# Reshaping a nanobody against a ToxN/AbiQ toxin

A phenylalanine stood out at this site, sitting in a loop with an arginine two positions away on either side. It belonged to the target, a ToxN/AbiQ family toxin from a type III toxin-antitoxin system in Clostridia. Nothing was tested at the bench: every structure and every effect on binding here was a model's prediction.

The target, possibly one domain of the toxin: MKIAFYNVDLDYIDYLKKFESAHRGFTRVPNVQYRSGNNKFFYGTVLNIQRIDYFVPISSKQHNREDDIQIKPKNDKYCKEYATLRFVYMLPIPHQCITMLNISEISNNIQKERVRKEFAYCWKFKT

The starting nanobody: QVQLVESGGGSVQAGGSLRLSCAASGTTSSIFSMGWFRQAPGKEREGVAALEVKDGDTYYADSVKGRFTVSLDNAKNTVYLQMNSLKPEDTALYYCAAELPKPGIPPITGEFDYWGQGTQVTVSA

Residues are numbered sequentially along each chain, without an antibody numbering scheme. The nanobody's framework and CDR2 loop gathered around the target's Phe26, while its CDR1, CDR2 and CDR3 loops met the target's Arg24, Arg28, Arg65 and Arg86. A script chose the swaps, and each design was built on and compared with the best so far, called the baseline.

1. The first design paired P101I with G110F in CDR3. The binder's Pro101 had grazed the target's Arg65, and Gly110 had made a backbone hydrogen bond to the target's Arg24. The variant was predicted to bind worse and was dropped. The model could not place it with confidence. A phenyl ring may have crowded the space by the target's Arg24, though losing proline's stiffness could also have mattered.

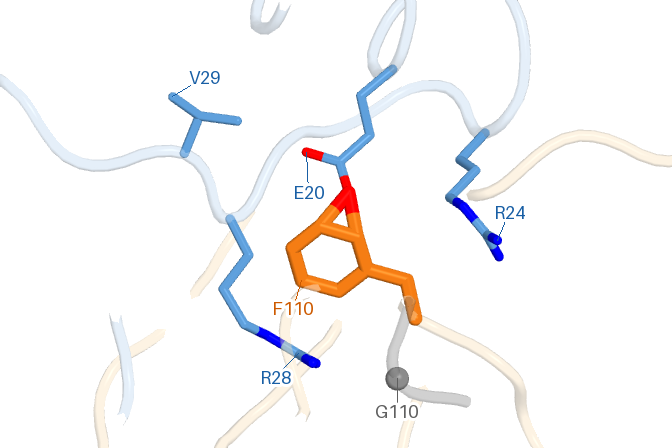
G110F near the target's Glu20, Arg24, Arg28 and Val29, with the old side chain in gray, the new one in orange and target residues in blue. Dashes in these pictures mark polar contacts in a single prediction; the text goes by what most predictions agree on, which may be fewer bonds.

2. Next came F32Y in CDR1 and I108L in CDR3. Phe32 had rested against the target's Arg65 and Val88, while Ile108 lay on the target's Glu20 and Val29 and bonded to its Arg24 through the backbone. For this pair, the model expected binding to fall, and the baseline stayed. No reliable pose emerged to show whether the added hydroxyl or the shifted branch was responsible.

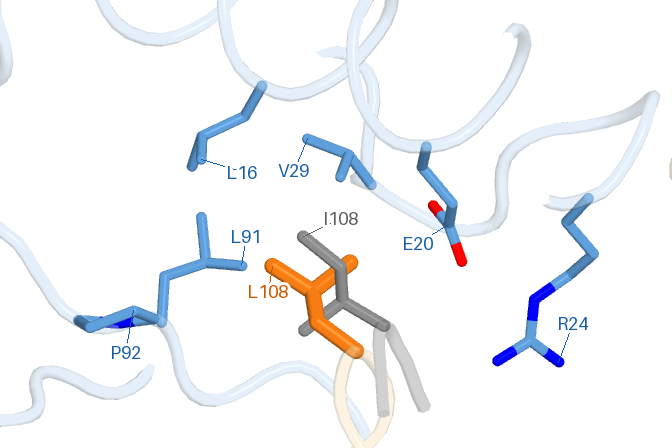
I108L among the target's Leu16, Glu20, Arg24, Val29, Leu91 and Pro92.

3. F32Q and G110S altered the binder's ring beside the target's Arg65 and Val88, and its glycine bonded to the target's Arg24. With both introduced, predicted binding improved greatly, and this became the baseline. Gln32 only brushed the target's Arg65, and Ser110 kept the backbone bond. In CDR2, Glu52 gained salt bridges to the target's Arg28 and Arg65, and Asp57 gained a hydrogen bond to its Tyr89, although hydrogen bonds from the binder's Ser33, Glu52 and Asp55 were lost. Removing the ring may have let the acids reach the arginines, but neither swap was tried alone.

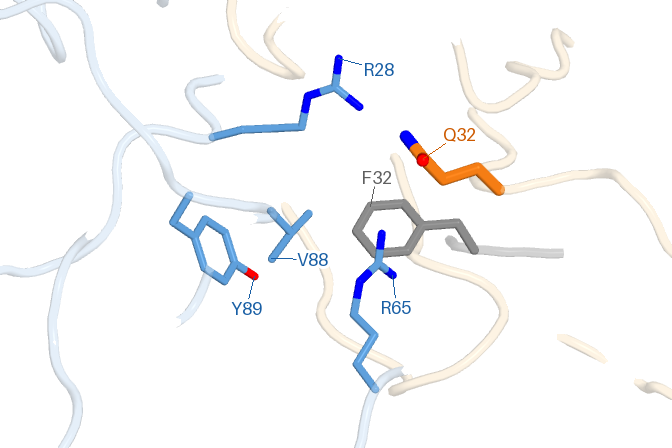
F32Q beside the target's Arg28, Arg65, Val88 and Tyr89.

4. A50K and D55S both fell in CDR2, where Ala50 had touched the target's Phe26 and Asp55 had formed a salt bridge with its Arg86. In silico, the pair lowered affinity sharply and was discarded. The binding pose became uncertain. Plausibly a long lysine fitted poorly where a methyl group had sat, and both swaps made the binder more positive against an arginine-rich surface.

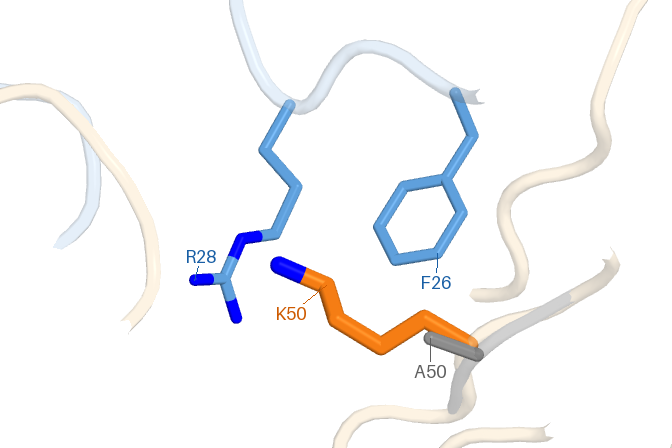
A50K, laid onto the earlier design's pose, with the target's Phe26 and Arg28.

5. S110I replaced the CDR3 serine whose backbone bonded to the target's Arg24. This variant was predicted to bind far worse and was dropped, with no trustworthy pose to inspect. Since the swap came alone, it suggested that position 110 had room for glycine or serine but little more, consistent with the earlier design carrying phenylalanine there.

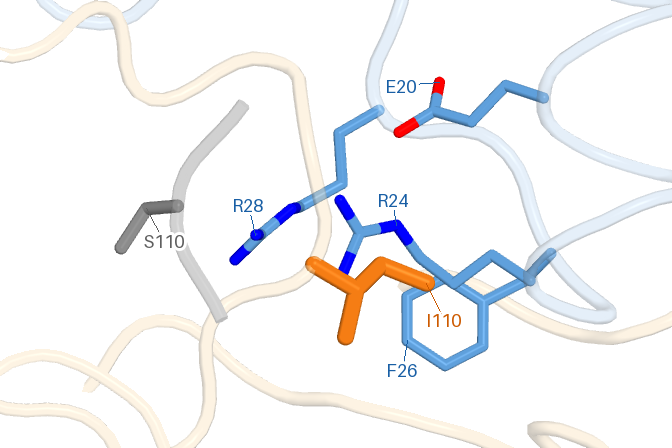
S110I, laid onto the earlier design's pose, near the target's Glu20, Arg24, Phe26 and Arg28.

6. D55E lengthened the binder's acid paired with the target's Arg86, and T109L replaced a CDR3 threonine that skimmed the target's Tyr54. For these swaps, the model expected binding to rise, and both entered the baseline. Glu55 kept the salt bridge, hydrogen-bonded to the target's His63 and lay against its His63 and Arg65, despite nearing its like-charged Asp68. Leu109 still made only glancing contact, and the binder's Glu52 lost its bridge to the target's Arg28. Glutamate's extra reach was a plausible explanation, though the two swaps were not separated.

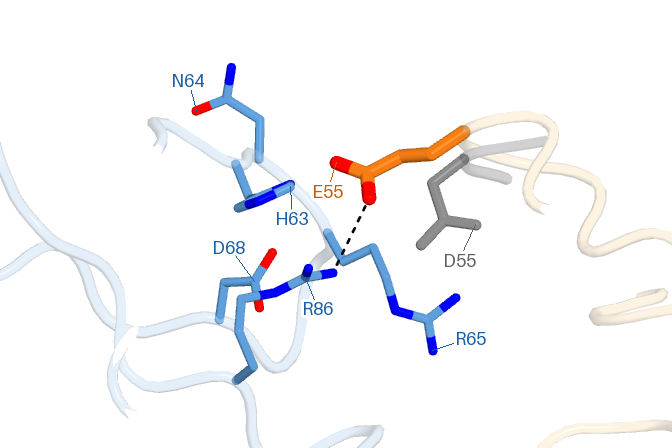
D55E with the target's His63, Asn64, Arg65, Asp68 and Arg86.

7. E52Q removed the charge from a CDR2 residue that had formed a salt bridge with the target's Arg65. With it introduced, predicted binding stayed about the same, and the baseline kept glutamate. Gln52 hydrogen-bonded to the target's Arg65 and Tyr89, while the binder's Pro106 lost contact with the target's Met90. The new bonds apparently made up for the missing charge.

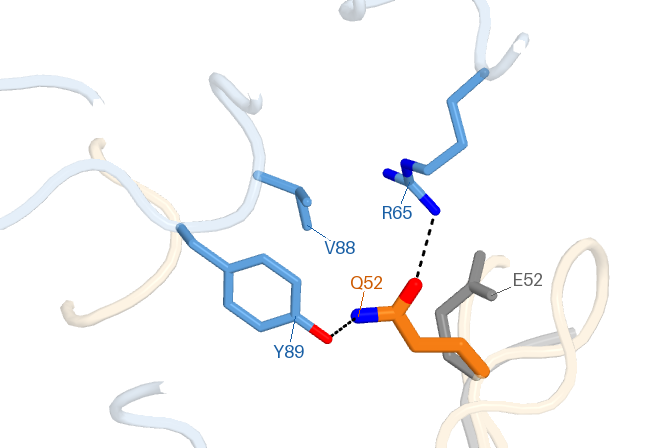
E52Q next to the target's Arg65, Val88 and Tyr89.

8. Y59D in CDR2 was combined with I108L. Tyr59 had covered the target's Phe26 and Arg28 and hydrogen-bonded to its Tyr89. Ile108 now sat against the target's Leu16 and Pro92, still bonded to its Arg24 by the backbone. In silico, affinity fell steeply, and neither swap was kept. The model found no convincing pose. Aspartate probably could not replace a broad aromatic face, but I108L had now appeared in two weaker designs and could have shared the blame.

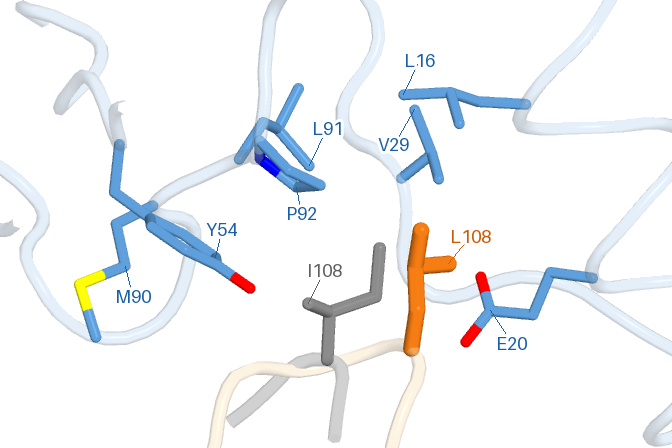
I108L with the target's Leu16, Glu20, Val29, Tyr54, Met90, Leu91 and Pro92.

9. P107Y replaced a CDR3 proline that had leaned on the target's Val88 and Met90. The variant was predicted to bind better and became the baseline. Tyr107 spread across the target's Arg28, Val88 and Tyr89, hydrogen-bonded to its Arg65, and made backbone bonds to its Arg24 and Val88. The binder's Glu55 and Asp57 gained salt bridges to the target's Arg65, and Leu109 settled onto the target's Tyr54, while the binder's Pro106 left the target's Leu47, Ile49 and Tyr54. Tyrosine likely helped by supplying a ring, a hydroxyl and the backbone NH that proline lacks.

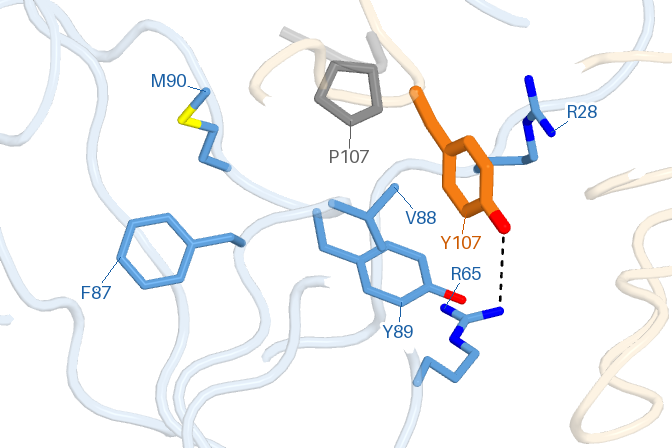
P107Y among the target's Arg28, Arg65, Phe87, Val88, Tyr89 and Met90.

10. P106I changed the neighboring proline, which had rested on the target's Met90. For P106I, the model expected binding to fall, so proline stayed. Ile106 reached the target's Tyr54 and Val88 as well as Met90, and the binder's Gln32 and Ile108 gained hydrogen bonds. However, its Glu52 and Glu55 no longer lay against the target's Arg65, and Glu55 lost that salt bridge. Proline may have held CDR3 in a shape that suited the wider interface.

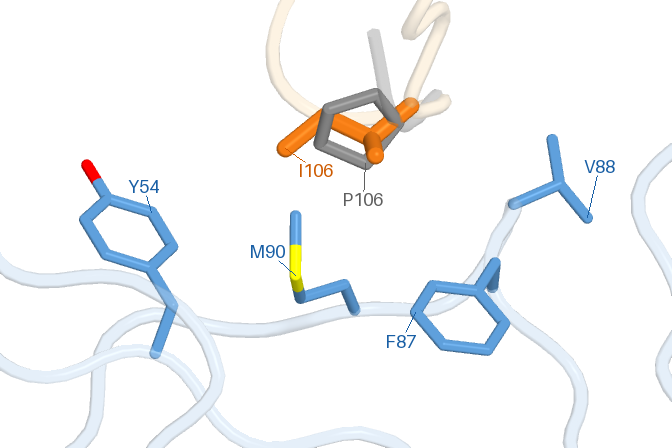
P106I near the target's Tyr54, Phe87, Val88 and Met90.

11. E52Y came with P106S. The binder's Glu52 had lain along the target's Arg65 in a salt bridge, and Pro106 had touched the target's Met90. With both introduced, predicted binding weakened greatly, and the baseline stood. No dependable pose was found. Because glutamine had been tolerated at 52, tyrosine's bulk was a likelier problem than the lost charge, and removing the proline may have added to it.

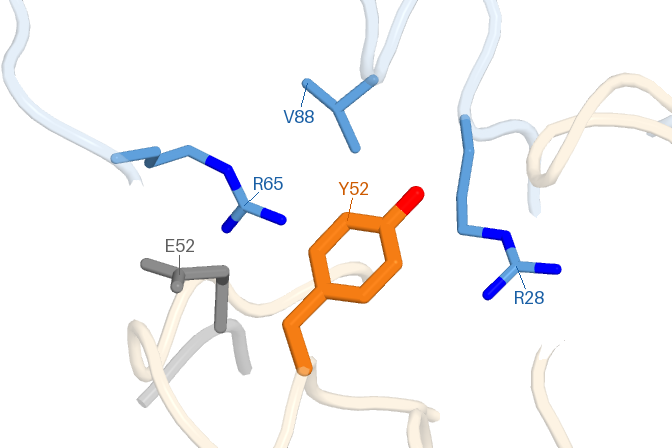
E52Y beside the target's Arg28, Arg65 and Val88.

12. E55S shortened the CDR2 glutamate that had bridged the target's Arg65 and Arg86 and bonded to its His63. In silico, this lowered affinity, and it was set aside. Ser55 hardly reached either arginine. The binder's Lys54 traded its bond to the backbone of the target's Asn64 for a salt bridge with its Glu66. The acid's contacts seemed to be worth more than any relief from repulsion by the target's Asp68.

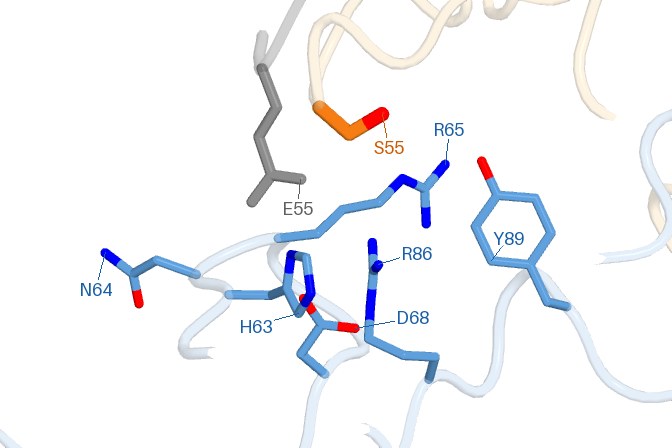
E55S with the target's His63, Asn64, Arg65, Asp68, Arg86 and Tyr89.

13. S33D put an acid in CDR1, where serine had just grazed the target's Arg28. The variant brought no predicted gain or loss and was not carried forward. Asp33 formed a salt bridge with that arginine, and the binder's Phe112 moved against it too, but its Glu55 and Asp57 lost their bridges to the target's Arg65. The changes appeared to cancel.

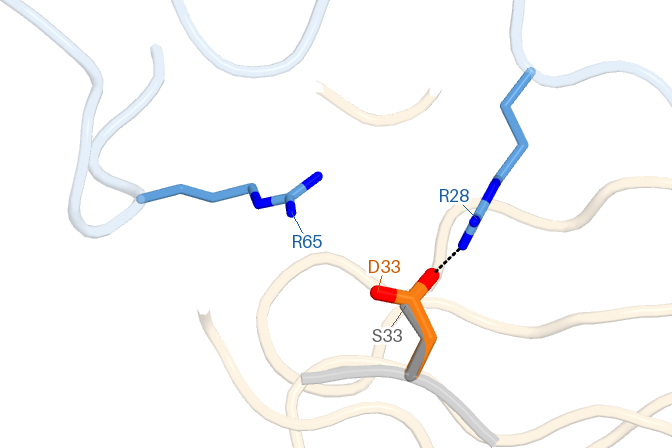
S33D near the target's Arg28 and Arg65.

14. Y107K replaced the binder's tyrosine lying across the target's Arg28, Val88 and Tyr89. For Y107K, the model expected binding to fall, and tyrosine stayed. Lys107 kept that packing and the backbone bonds, but lost the hydrogen bond to the target's Arg65 and put a positive charge near its Arg28 and Arg65. The binder's Asp57 lost a salt bridge and Glu52 gained one. Repulsion was the likely cost.

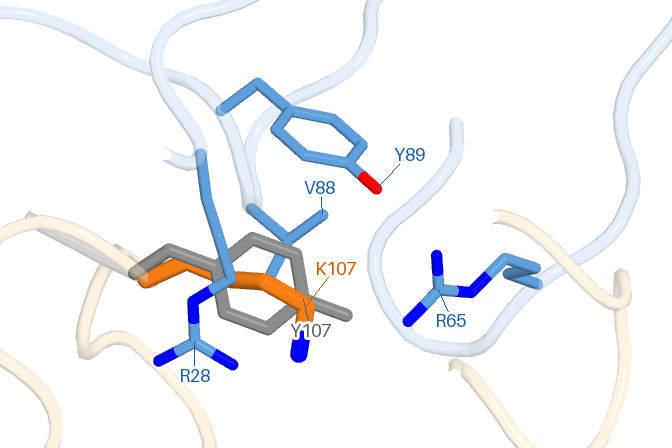
Y107K among the target's Arg28, Arg65, Val88 and Tyr89.

15. E99W replaced the CDR3 glutamate that had formed a salt bridge with the target's Arg28. With it introduced, predicted binding weakened sharply, and it was dropped. Trp99 found no lasting contact with the target. The binder's Glu111 gained a bridge to the target's Arg24, but its Glu52, Lys54 and Glu55 each lost a contact. The swap probably both removed a useful charge pair and disturbed the fit.

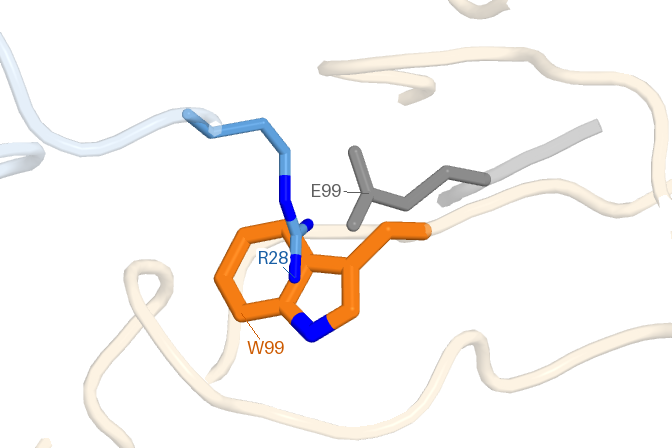
E99W beside the target's Arg28.

The best design overall was design 9, carrying F32Q, D55E, P107Y, T109L and G110S. It was predicted to bind far better than the start, with a confidently modelled interface.

Its sequence: QVQLVESGGGSVQAGGSLRLSCAASGTTSSIQSMGWFRQAPGKEREGVAALEVKEGDTYYADSVKGRFTVSLDNAKNTVYLQMNSLKPEDTALYYCAAELPKPGIPYILSEFDYWGQGTQVTVSA

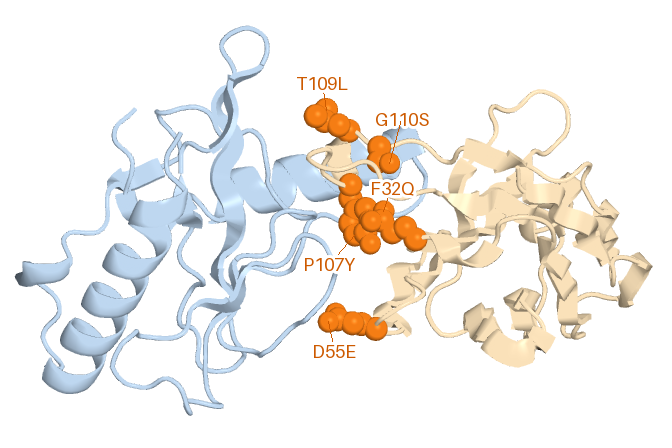
The whole final complex, with the target in pale blue, the binder in pale orange and the side chains that differ from the start as orange spheres.

The predictions favored a binder that covered the target's Phe26 and answered its arginines with well-placed acids. Phe37, Ala50, Tyr59 and Phe112 of the binder supplied the cover. Its Glu99 paired with the target's Arg28, Glu55 with Arg65 and Arg86, and Asp57 with Arg65, while either glutamate or glutamine served at 52. In CDR3, the model preferred proline at 106, tyrosine at 107 and a small residue at 110, whose backbone joined that of the binder's Gly47 in holding the target's Arg24. Ile108 and Leu109 added hydrophobic contact, and Gln32 was kept, though none was varied alone. The predictions argued against bulk at 110, lysine at 107, and trading the acids at 55 and 99 for serine and tryptophan, respectively. They also warned against new contacts that came at the expense of those around the target's Arg65.